The target was a WYL domain-containing protein from Streptosporangiaceae, possibly a single domain of the full protein, and the binder was a 112-residue nanobody.

Target sequence: MPIRTAIAERHRLEFSYKGLPRTVTPWALGITKDGVWRVRAAQVGGFSSSGRAGDDLPKLFDVAGMSGLVLLPEHFEVPLQYRQDDSAFVRLDIQL

Starting nanobody: EVQLVESGGGLVQAGGSLRLSCVASGITISSDVMAWYRQPPGNERDWVATIYEDNTYYADSVKGRFTVSRDNAKNTLYLQMNSLEPEDTATYYCWDVVNLIWGQGTLVTVSS

The predicted pose of the binder on its target:
């Protein structure tokens, strides 16, 4: 599974979401409180309303809404502010 | 090579029951995260239920009426739908979350 690999090996992911291309650094994958499978990821490229570093806060992406998912060769570093056990998830599958 | 094929849809009166099946080939579903989604006519696709390991999760609109399960020997995912309402009318899709594979869908029509 590309998302699990990208989190485990700290790769960037690329996909289309709500009709726009996205490049993200994925942080966690699991089931959120509403029972939906989601990934917490920081968007680092593609189309967004902003692009400022301070506006790169991680978002929850609905995995079912992703298309054309590609594991990219570029790695990323775990952000210093990253904290494990994101409370949005009732069941974590994998995290940084 | 990986395929999911849904079946069991059809026309049913309100208050009735149906059991949907999703037969998997090319993968073993016992170790995967599997989900059911539905797309009502003219609307976006909605989450219905998820099975992950020994746990099941349901949308509020179907809790108590729908049950997701799997039979590992048959490599088949099921959705038992009871007390059906006209609002349950949709094309139902199974989804292999790990492999990002959708089935073709099976239409369920609930008449009043």
């Amino acid at each position: 599974m590309p998302i699990r690999t990208a989190i485990a090996e700290r790769h960037r992911l690329e996909f289309s979401y709500k009709g726009l291309p996205r490049t993200v650094t994925p942080w966690a994958l699991g089931i959120t409180k509403d029972g939906v499978w989601r990934v917490r990821a920081a968007q680092v490229g593609g189309f967004s309303s902003s692009g400022r570093a301070g506006d790169d806060l991680p978002k929850l992406f609905d995995v079912a809404g992703m298309s054309g998912l590609v594991l990219l060769p570029e790695h990323f570093e775990v952000p210093l502010q990253y904290r494990q056990d994101d409370s949005a998830f009732v069941r974590l599958d994998i995290q940084l | 090579e990986v395929q999911l094929v849904e079946s069991g849809g059809g026309l049913v009166q309100a208050g009735g029951s149906l059991r949907l099946s999703c037969v998997a080939s090319g993968i073993t579903i016992s170790s995967d995260v599997m989900a059911w989604y539905r797309q009502p006519p003219g609307n976006e696709r909605d989450w219905v239920a998820t099975i992950y390991e020994d746990n099941t999760y349901y949308a509020d609109s179907v809790k108590g009426r729908f049950t997701v399960s799997r039979d590992n020997a048959k490599n088949t995912l099921y959705l038992q739908m009871n007390s059906l309402e006209p609002e349950d009318t949709a094309t139902y899709y199974c989804w292999d979350v790990v492999n990002l594979i959708w089935g073709q869908g099976t239409l369920v029509t609930v008449s009043s």

The site spanned strand, loop and helix, including the target's Ile31, Asp34 to Trp37, Val63, Ala64 and Arg91. Numbering is sequential along each chain, not an antibody scheme. All structures and binding effects described here were computed, not measured. Each candidate was made from and compared with the best design so far, called the incumbent.

The first candidate carried W95R and V98L in CDR3. The binder's Trp95 had rested on the target's Val63 and Ala64, while Val98 grazed the target's Met1 and Arg4. Predicted affinity fell steeply, and the starting design stayed. No reliable pose emerged. A charge against a nonpolar patch may have been costly, though the substitutions were not separated.

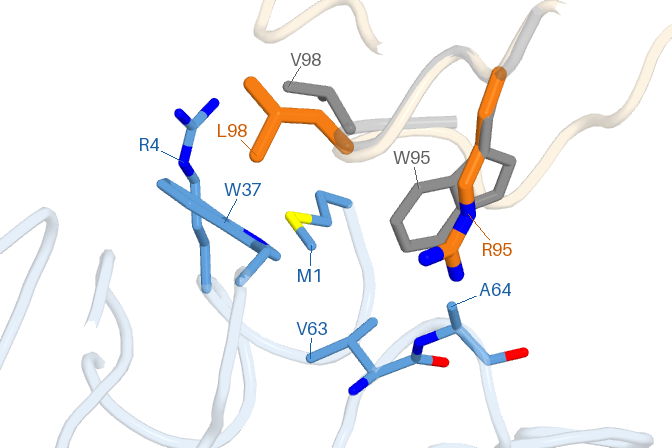
W95R and V98L overlaid on the earlier pose near target Met1, Arg4, Val63 and Ala64, with old side chains gray, new ones orange and target residues blue. These views use one predicted model apiece and draw its polar contacts as dashes; the text goes by what most predictions agree on, which may be fewer bonds.

Next came E53Y in CDR2 and V97W in CDR3. Glu53 had formed a salt bridge with the target's Arg91, and Val97 had lain against its Trp37. By the model, this candidate was much less likely to bind, and it was dropped. Its placement was uncertain, leaving the lost charge and the added bulk both as possible causes.

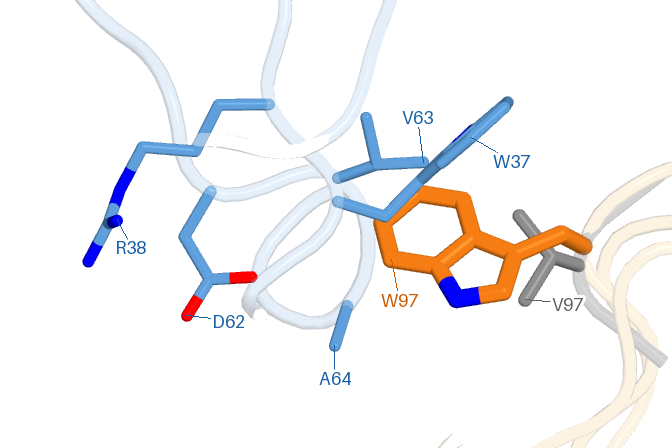
V97W overlaid on the earlier pose, with target Trp37, Asp62 and Val63.

Y57W was paired with V98I. Tyr57, in CDR2, had leaned on the target's Ile31, and Val98 had only skimmed the surface. Predicted affinity fell, so neither was kept. Trp57 spread across the target's Ile31, Gly35 and Val90, and Ile98 reached its Trp37. However, the binder's Tyr52 lost its contact with Trp37 and its hydrogen bond to the target's Asp93, suggesting that the larger side chains disturbed the existing fit.

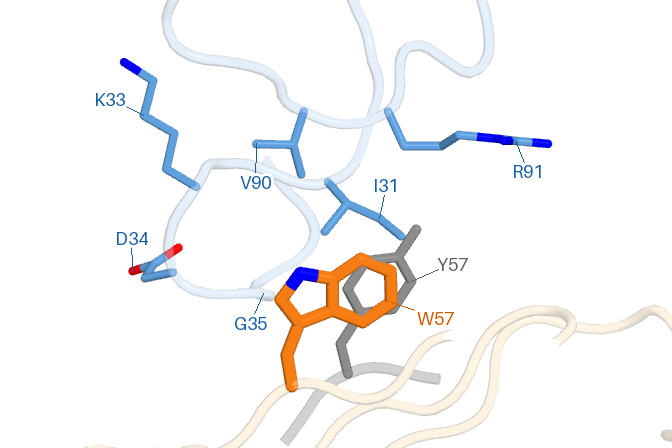
Y57W beside target Ile31, Gly35 and Val90.

Y52D and E53D altered adjacent CDR2 positions. Tyr52 had touched the target's Ile31, Trp37 and Arg91 and hydrogen-bonded to its Asp93, while Glu53 paired with Arg91. The model judged binding far less likely, and the pair was discarded. With no dependable pose, the reason was uncertain, but two short acids would poorly replace a ring's packing and might repel Asp93.

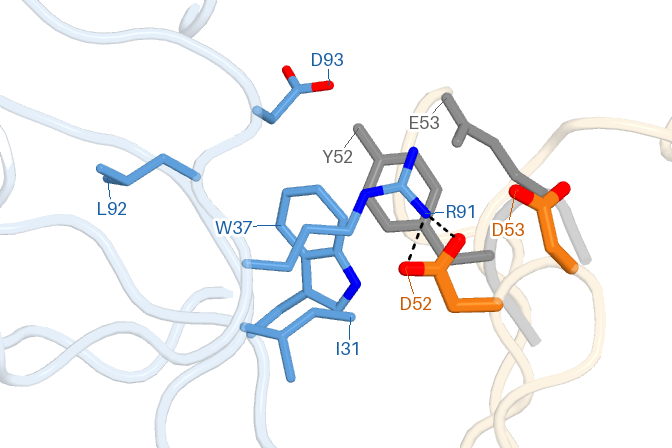
Y52D and E53D with target Ile31, Trp37, Arg91 and Asp93.

Y52S changed only that tyrosine, the neighbor of the target's Ile31, Trp37, Arg91 and Asp93. Predicted affinity fell sharply, leaving the incumbent in place. The complex could not be modelled with confidence. In this background the ring apparently supplied support that a small hydroxyl side chain could not.

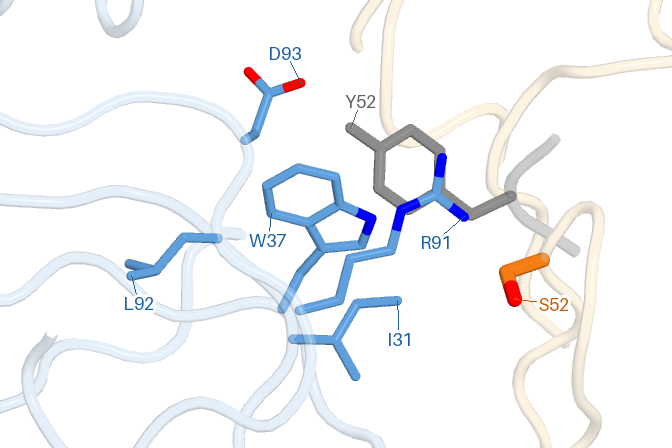
Y52S with target Ile31, Trp37, Arg91 and Asp93.

V33N in CDR1 and V97L in CDR3 replaced two valines that both lay against the target's Trp37. Predicted affinity rose, and this candidate became the incumbent. Asn33 stayed on Trp37, Leu97 touched the target's Met1 and Val63 as well as Trp37, and the binder's Trp95 now met Trp37 too. Fuller nonpolar packing was a plausible reason, although the gain belonged to the pair.

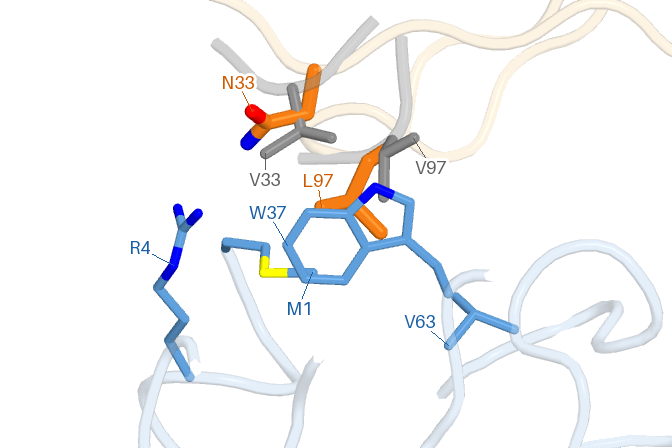
V33N and V97L among target Met1, Trp37 and Val63.

Y58H and V98T changed two peripheral residues. Tyr58, in CDR2, had brushed the target's Asp34, and Val98 its Met1 and Arg4. The candidate was far less likely to bind, by the model, and was set aside. It had no trustworthy pose, and such faint original contacts did not explain so large a loss.

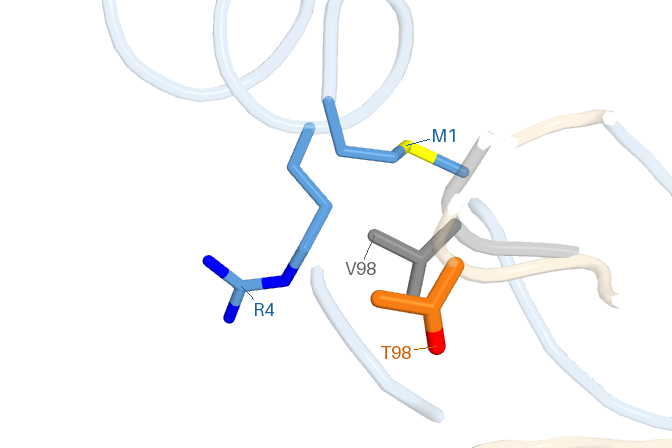
V98T near target Met1 and Arg4.

E53Q removed the charge from the binder's salt bridge to the target's Arg91. Predicted affinity held about level, and Glu53 was retained. Gln53 hydrogen-bonded to the same arginine, so a neutral polar partner seemed sufficient at this position.

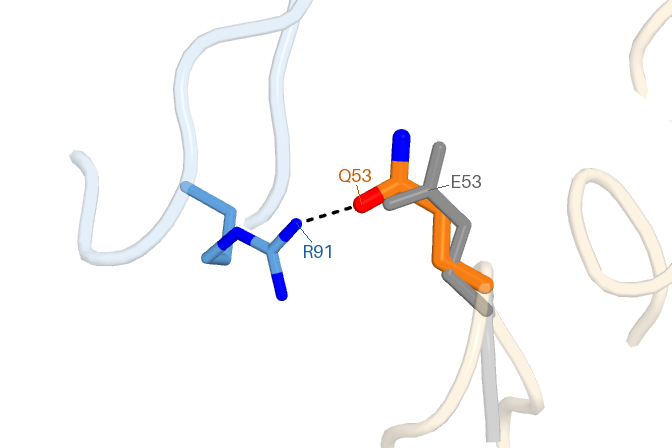
E53Q beside target Arg91.

V98E put an acid where valine had made glancing contact with the target's Met1 and Arg4. The model rated binding more likely, and the substitution was carried forward. Glu98 formed a salt bridge with Arg4, while the binder's Leu100 shifted from the target's Leu69 to its Pro2. Pairing with a nearby positive charge probably accounted for the gain.

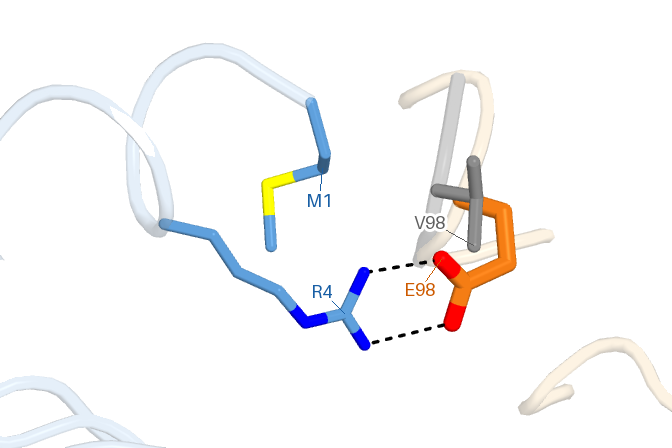
V98E with target Met1 and Arg4.

The following candidate combined Y52I and L97Q. In the incumbent, Tyr52 lay against the target's Ile31, Trp37 and Arg91, and Leu97 against its Met1, Trp37 and Val63. A large fall in predicted affinity ruled the pair out. Ile52 no longer reached Arg91, and Gln97 kept only Trp37. A polar amide probably suited that hydrophobic patch poorly, but either substitution could have contributed.

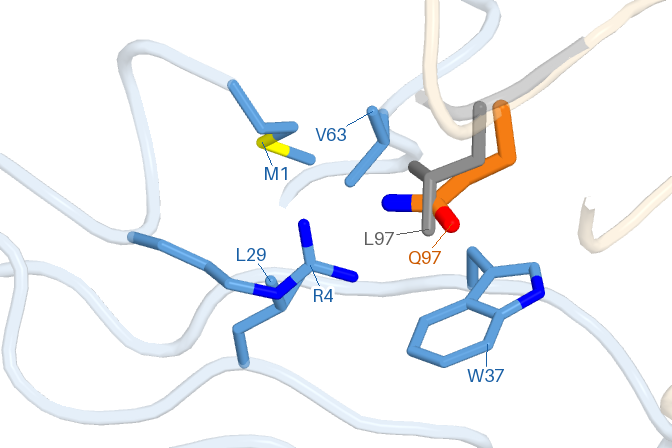
L97Q with target Met1, Trp37 and Val63.

Y52L came with L100F in CDR3. Tyr52 had contacted the target's Ile31, Trp37 and Arg91, and Leu100 its Pro2. The modelled likelihood of binding hardly moved, and the incumbent stood. Leu52 held Ile31 and Arg91 but lost Trp37, while Phe100 settled on the target's Val63, Met66 and Leu69. Both may have been tolerated, or a gain may have offset a loss.

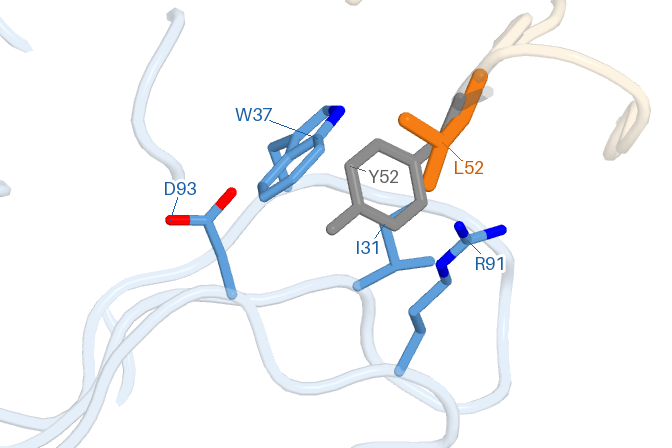
Y52L with target Ile31, Trp37 and Arg91.

W95V shrank a binder residue that had covered the target's Trp37, Val63 and Ala64. Predicted affinity was essentially unchanged, and Trp95 stayed. Val95 only grazed Ala64, but its neighbors rearranged. Leu97 traded the target's Met1 and Val63 for Ala64, Glu98 reached Trp37, and Leu100 moved from the target's Pro2 to Val63. CDR3 apparently compensated for the missing ring.

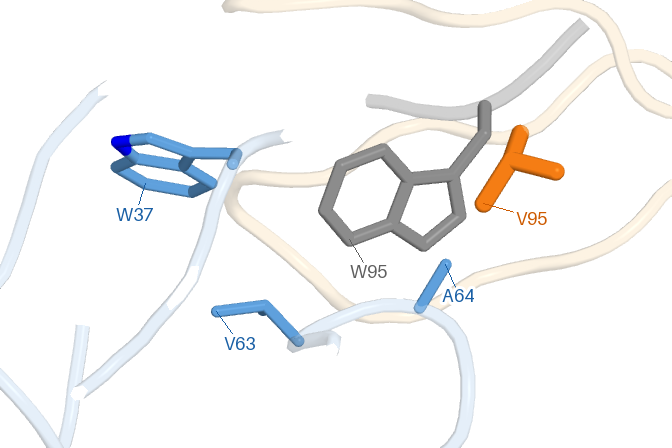
W95V with target Trp37, Val63 and Ala64.

Y52G and N55D were made together in CDR2. Tyr52 had sat against the target's Ile31, Trp37 and Arg91, which Asn55 only just reached. Predicted affinity rose substantially, making this the new incumbent. Gly52 had little contact, but Asp55 formed a salt bridge with Arg91, the binder's Asn33 hydrogen-bonded to that arginine, and its Tyr57 gained the target's Val90. Removing the ring may have let polar partners gather around Arg91. Serine alone at 52 had fared badly in an earlier background, so the benefit could not be attributed simply to making room.

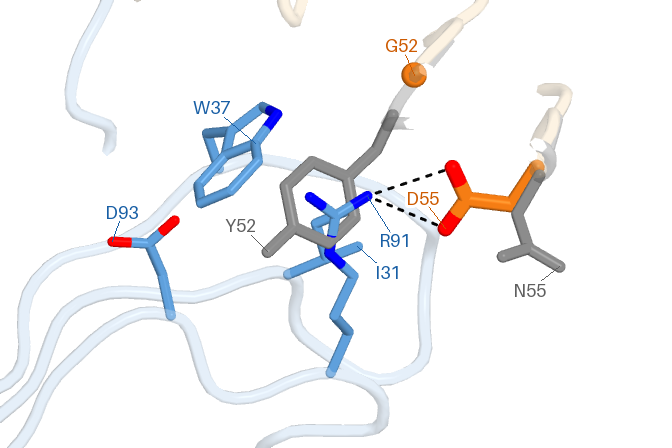
Y52G and N55D with target Ile31, Trp37 and Arg91.

N33M replaced the asparagine that touched the target's Trp37 and hydrogen-bonded to its Arg91. By the model, binding became less likely, and Asn33 was kept. Met33 still lay on Trp37 but offered no equivalent hydrogen bond, the probable source of the loss.

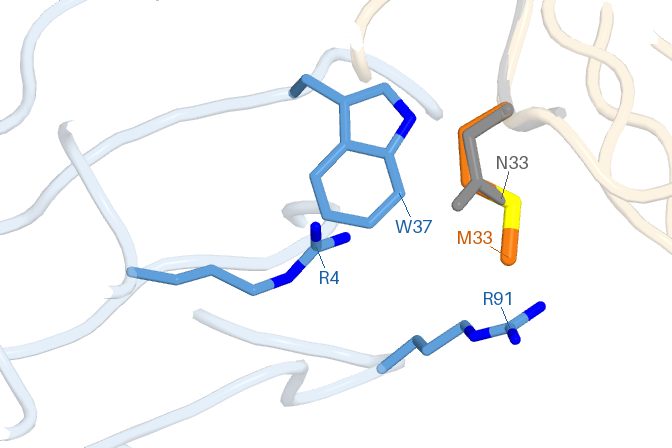
N33M with target Trp37 and Arg91.

N33I was combined with E98D. Asn33 had engaged the target's Trp37 and Arg91, and Glu98 its Arg4. Predicted affinity fell a long way, and the candidate was rejected. Asp98 preserved the salt bridge and the binder's Asp54 gained one with Arg91, but Ile33 touched only Trp37, which the binder's Trp95 no longer reached. The missing hydrogen bond and looser packing seemingly outweighed the added charge pair.

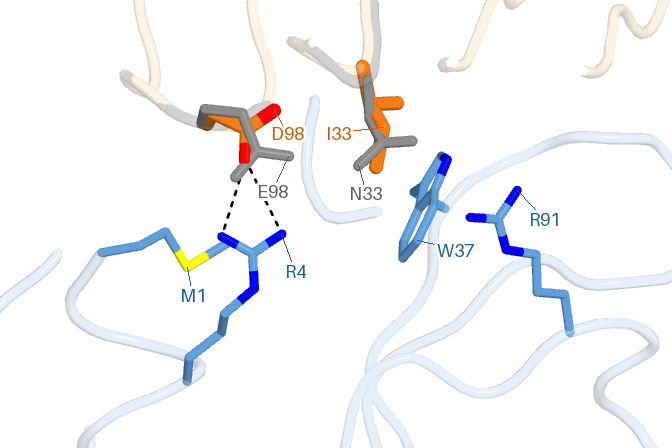
N33I and E98D with target Arg4, Trp37 and Arg91.

G52E and E98W followed. Gly52 had scarcely met the target's Arg91, whereas Glu98 was paired with its Arg4. The model found this candidate much less likely to bind, so the incumbent remained. Glu52 touched the target's Ile31 and bridged to Arg91, but the binder's Asn33 lost its hydrogen bond there. Trp98 lay on the target's Met1 and Arg4 with no charge to offer. The new contacts probably displaced more useful ones.

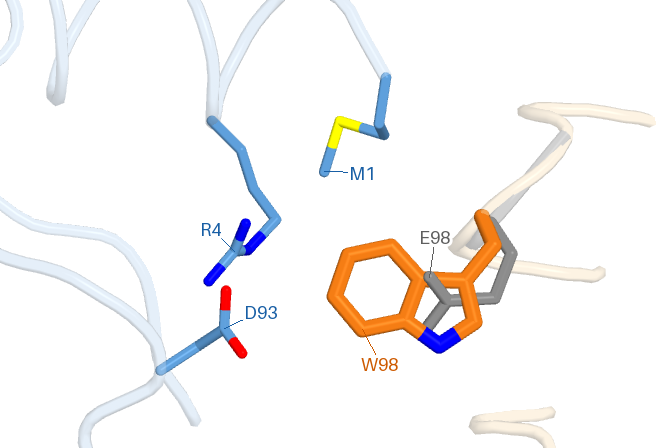
E98W with target Met1 and Arg4.

E98T singled out the binder's salt bridge to the target's Arg4. Predicted affinity fell, and the glutamate stayed. Thr98 merely brushed the target's Met1, and the hydrogen bond from the binder's Asn33 to the target's Arg91 also disappeared. This supported a role for the acid, perhaps including steadying the wider pose.

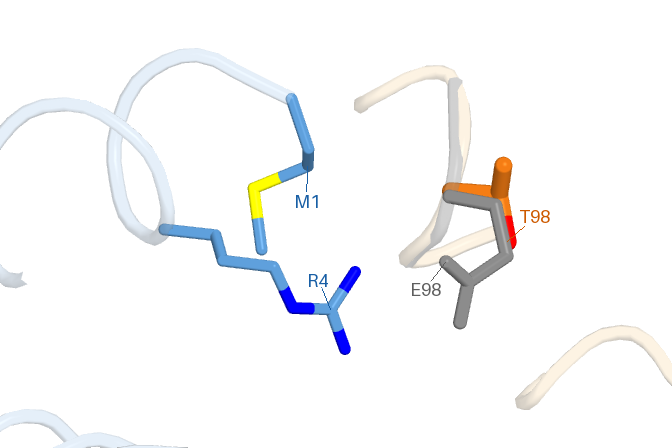
E98T near target Met1 and Arg4.

Y58G removed a binder ring that had lightly touched the target's Asp34. The predicted chance of binding stayed about the same, and the substitution was not adopted. Gly58 made no persistent contact, suggesting that the tyrosine contributed little to this interface.

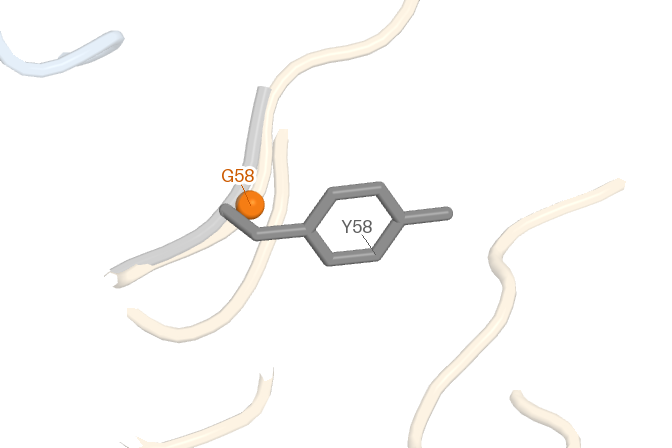
Y58G, with no target residue close enough to be drawn.

The best design overall carried V33N, Y52G, N55D, V97L and V98E. By the model it was far more likely to bind than the starting nanobody, and its interface was predicted with confidence.

Final nanobody: EVQLVESGGGLVQAGGSLRLSCVASGITISSDNMAWYRQPPGNERDWVATIGEDDTYYADSVKGRFTVSRDNAKNTLYLQMNSLEPEDTATYYCWDLENLIWGQGTLVTVSS

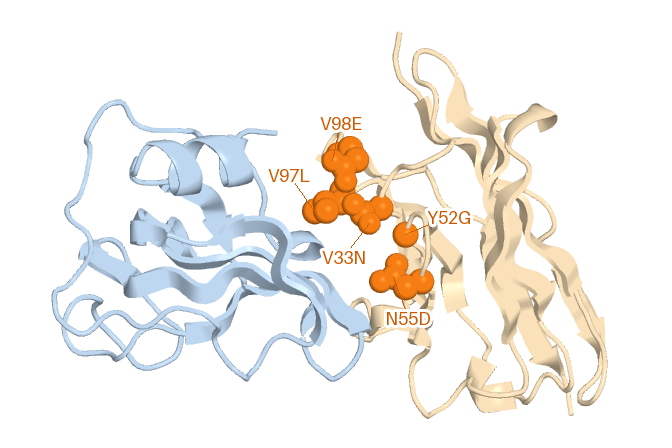
The whole final complex, with the target pale blue, the binder pale orange and side chains that differ from the start as orange spheres.

The predictions favored a binder that covers the target's hydrophobic patch around Trp37, Val63 and Ala64 and gives polar partners to its two arginines. On the patch, they favored leucine at binder position 97 with a nonpolar residue at 95, where valine did about as well as tryptophan. For the target's Arg4 they favored glutamate at 98, the only gain isolated to one substitution. For its Arg91 they favored aspartate at 55 together with glycine at 52, and a hydrogen-bonding asparagine at 33.

Unchanged binder residues completed the modelled interface. Trp47 lay on the target's Asp34 to Val36, Thr50 bonded to its Gly35 backbone, and Tyr57 covered its Ile31, Gly35 and Val90. The binder's Tyr37 hydrogen-bonded to the target's Asp62 and joined Trp102 on Ala64, while Leu100 met the target's Pro2. Position 58 and the charge at 53 appeared dispensable when changed alone.

The predictions argued against shrinking Tyr52 on its own, removing the acid at 98, or making 33 hydrophobic once it bonded to Arg91. Less certainly, since these came in pairs, they disfavored a charge at 95 and a polar or very bulky residue at 97. New contacts offered no predicted benefit when they came at the expense of the bonds to the arginines.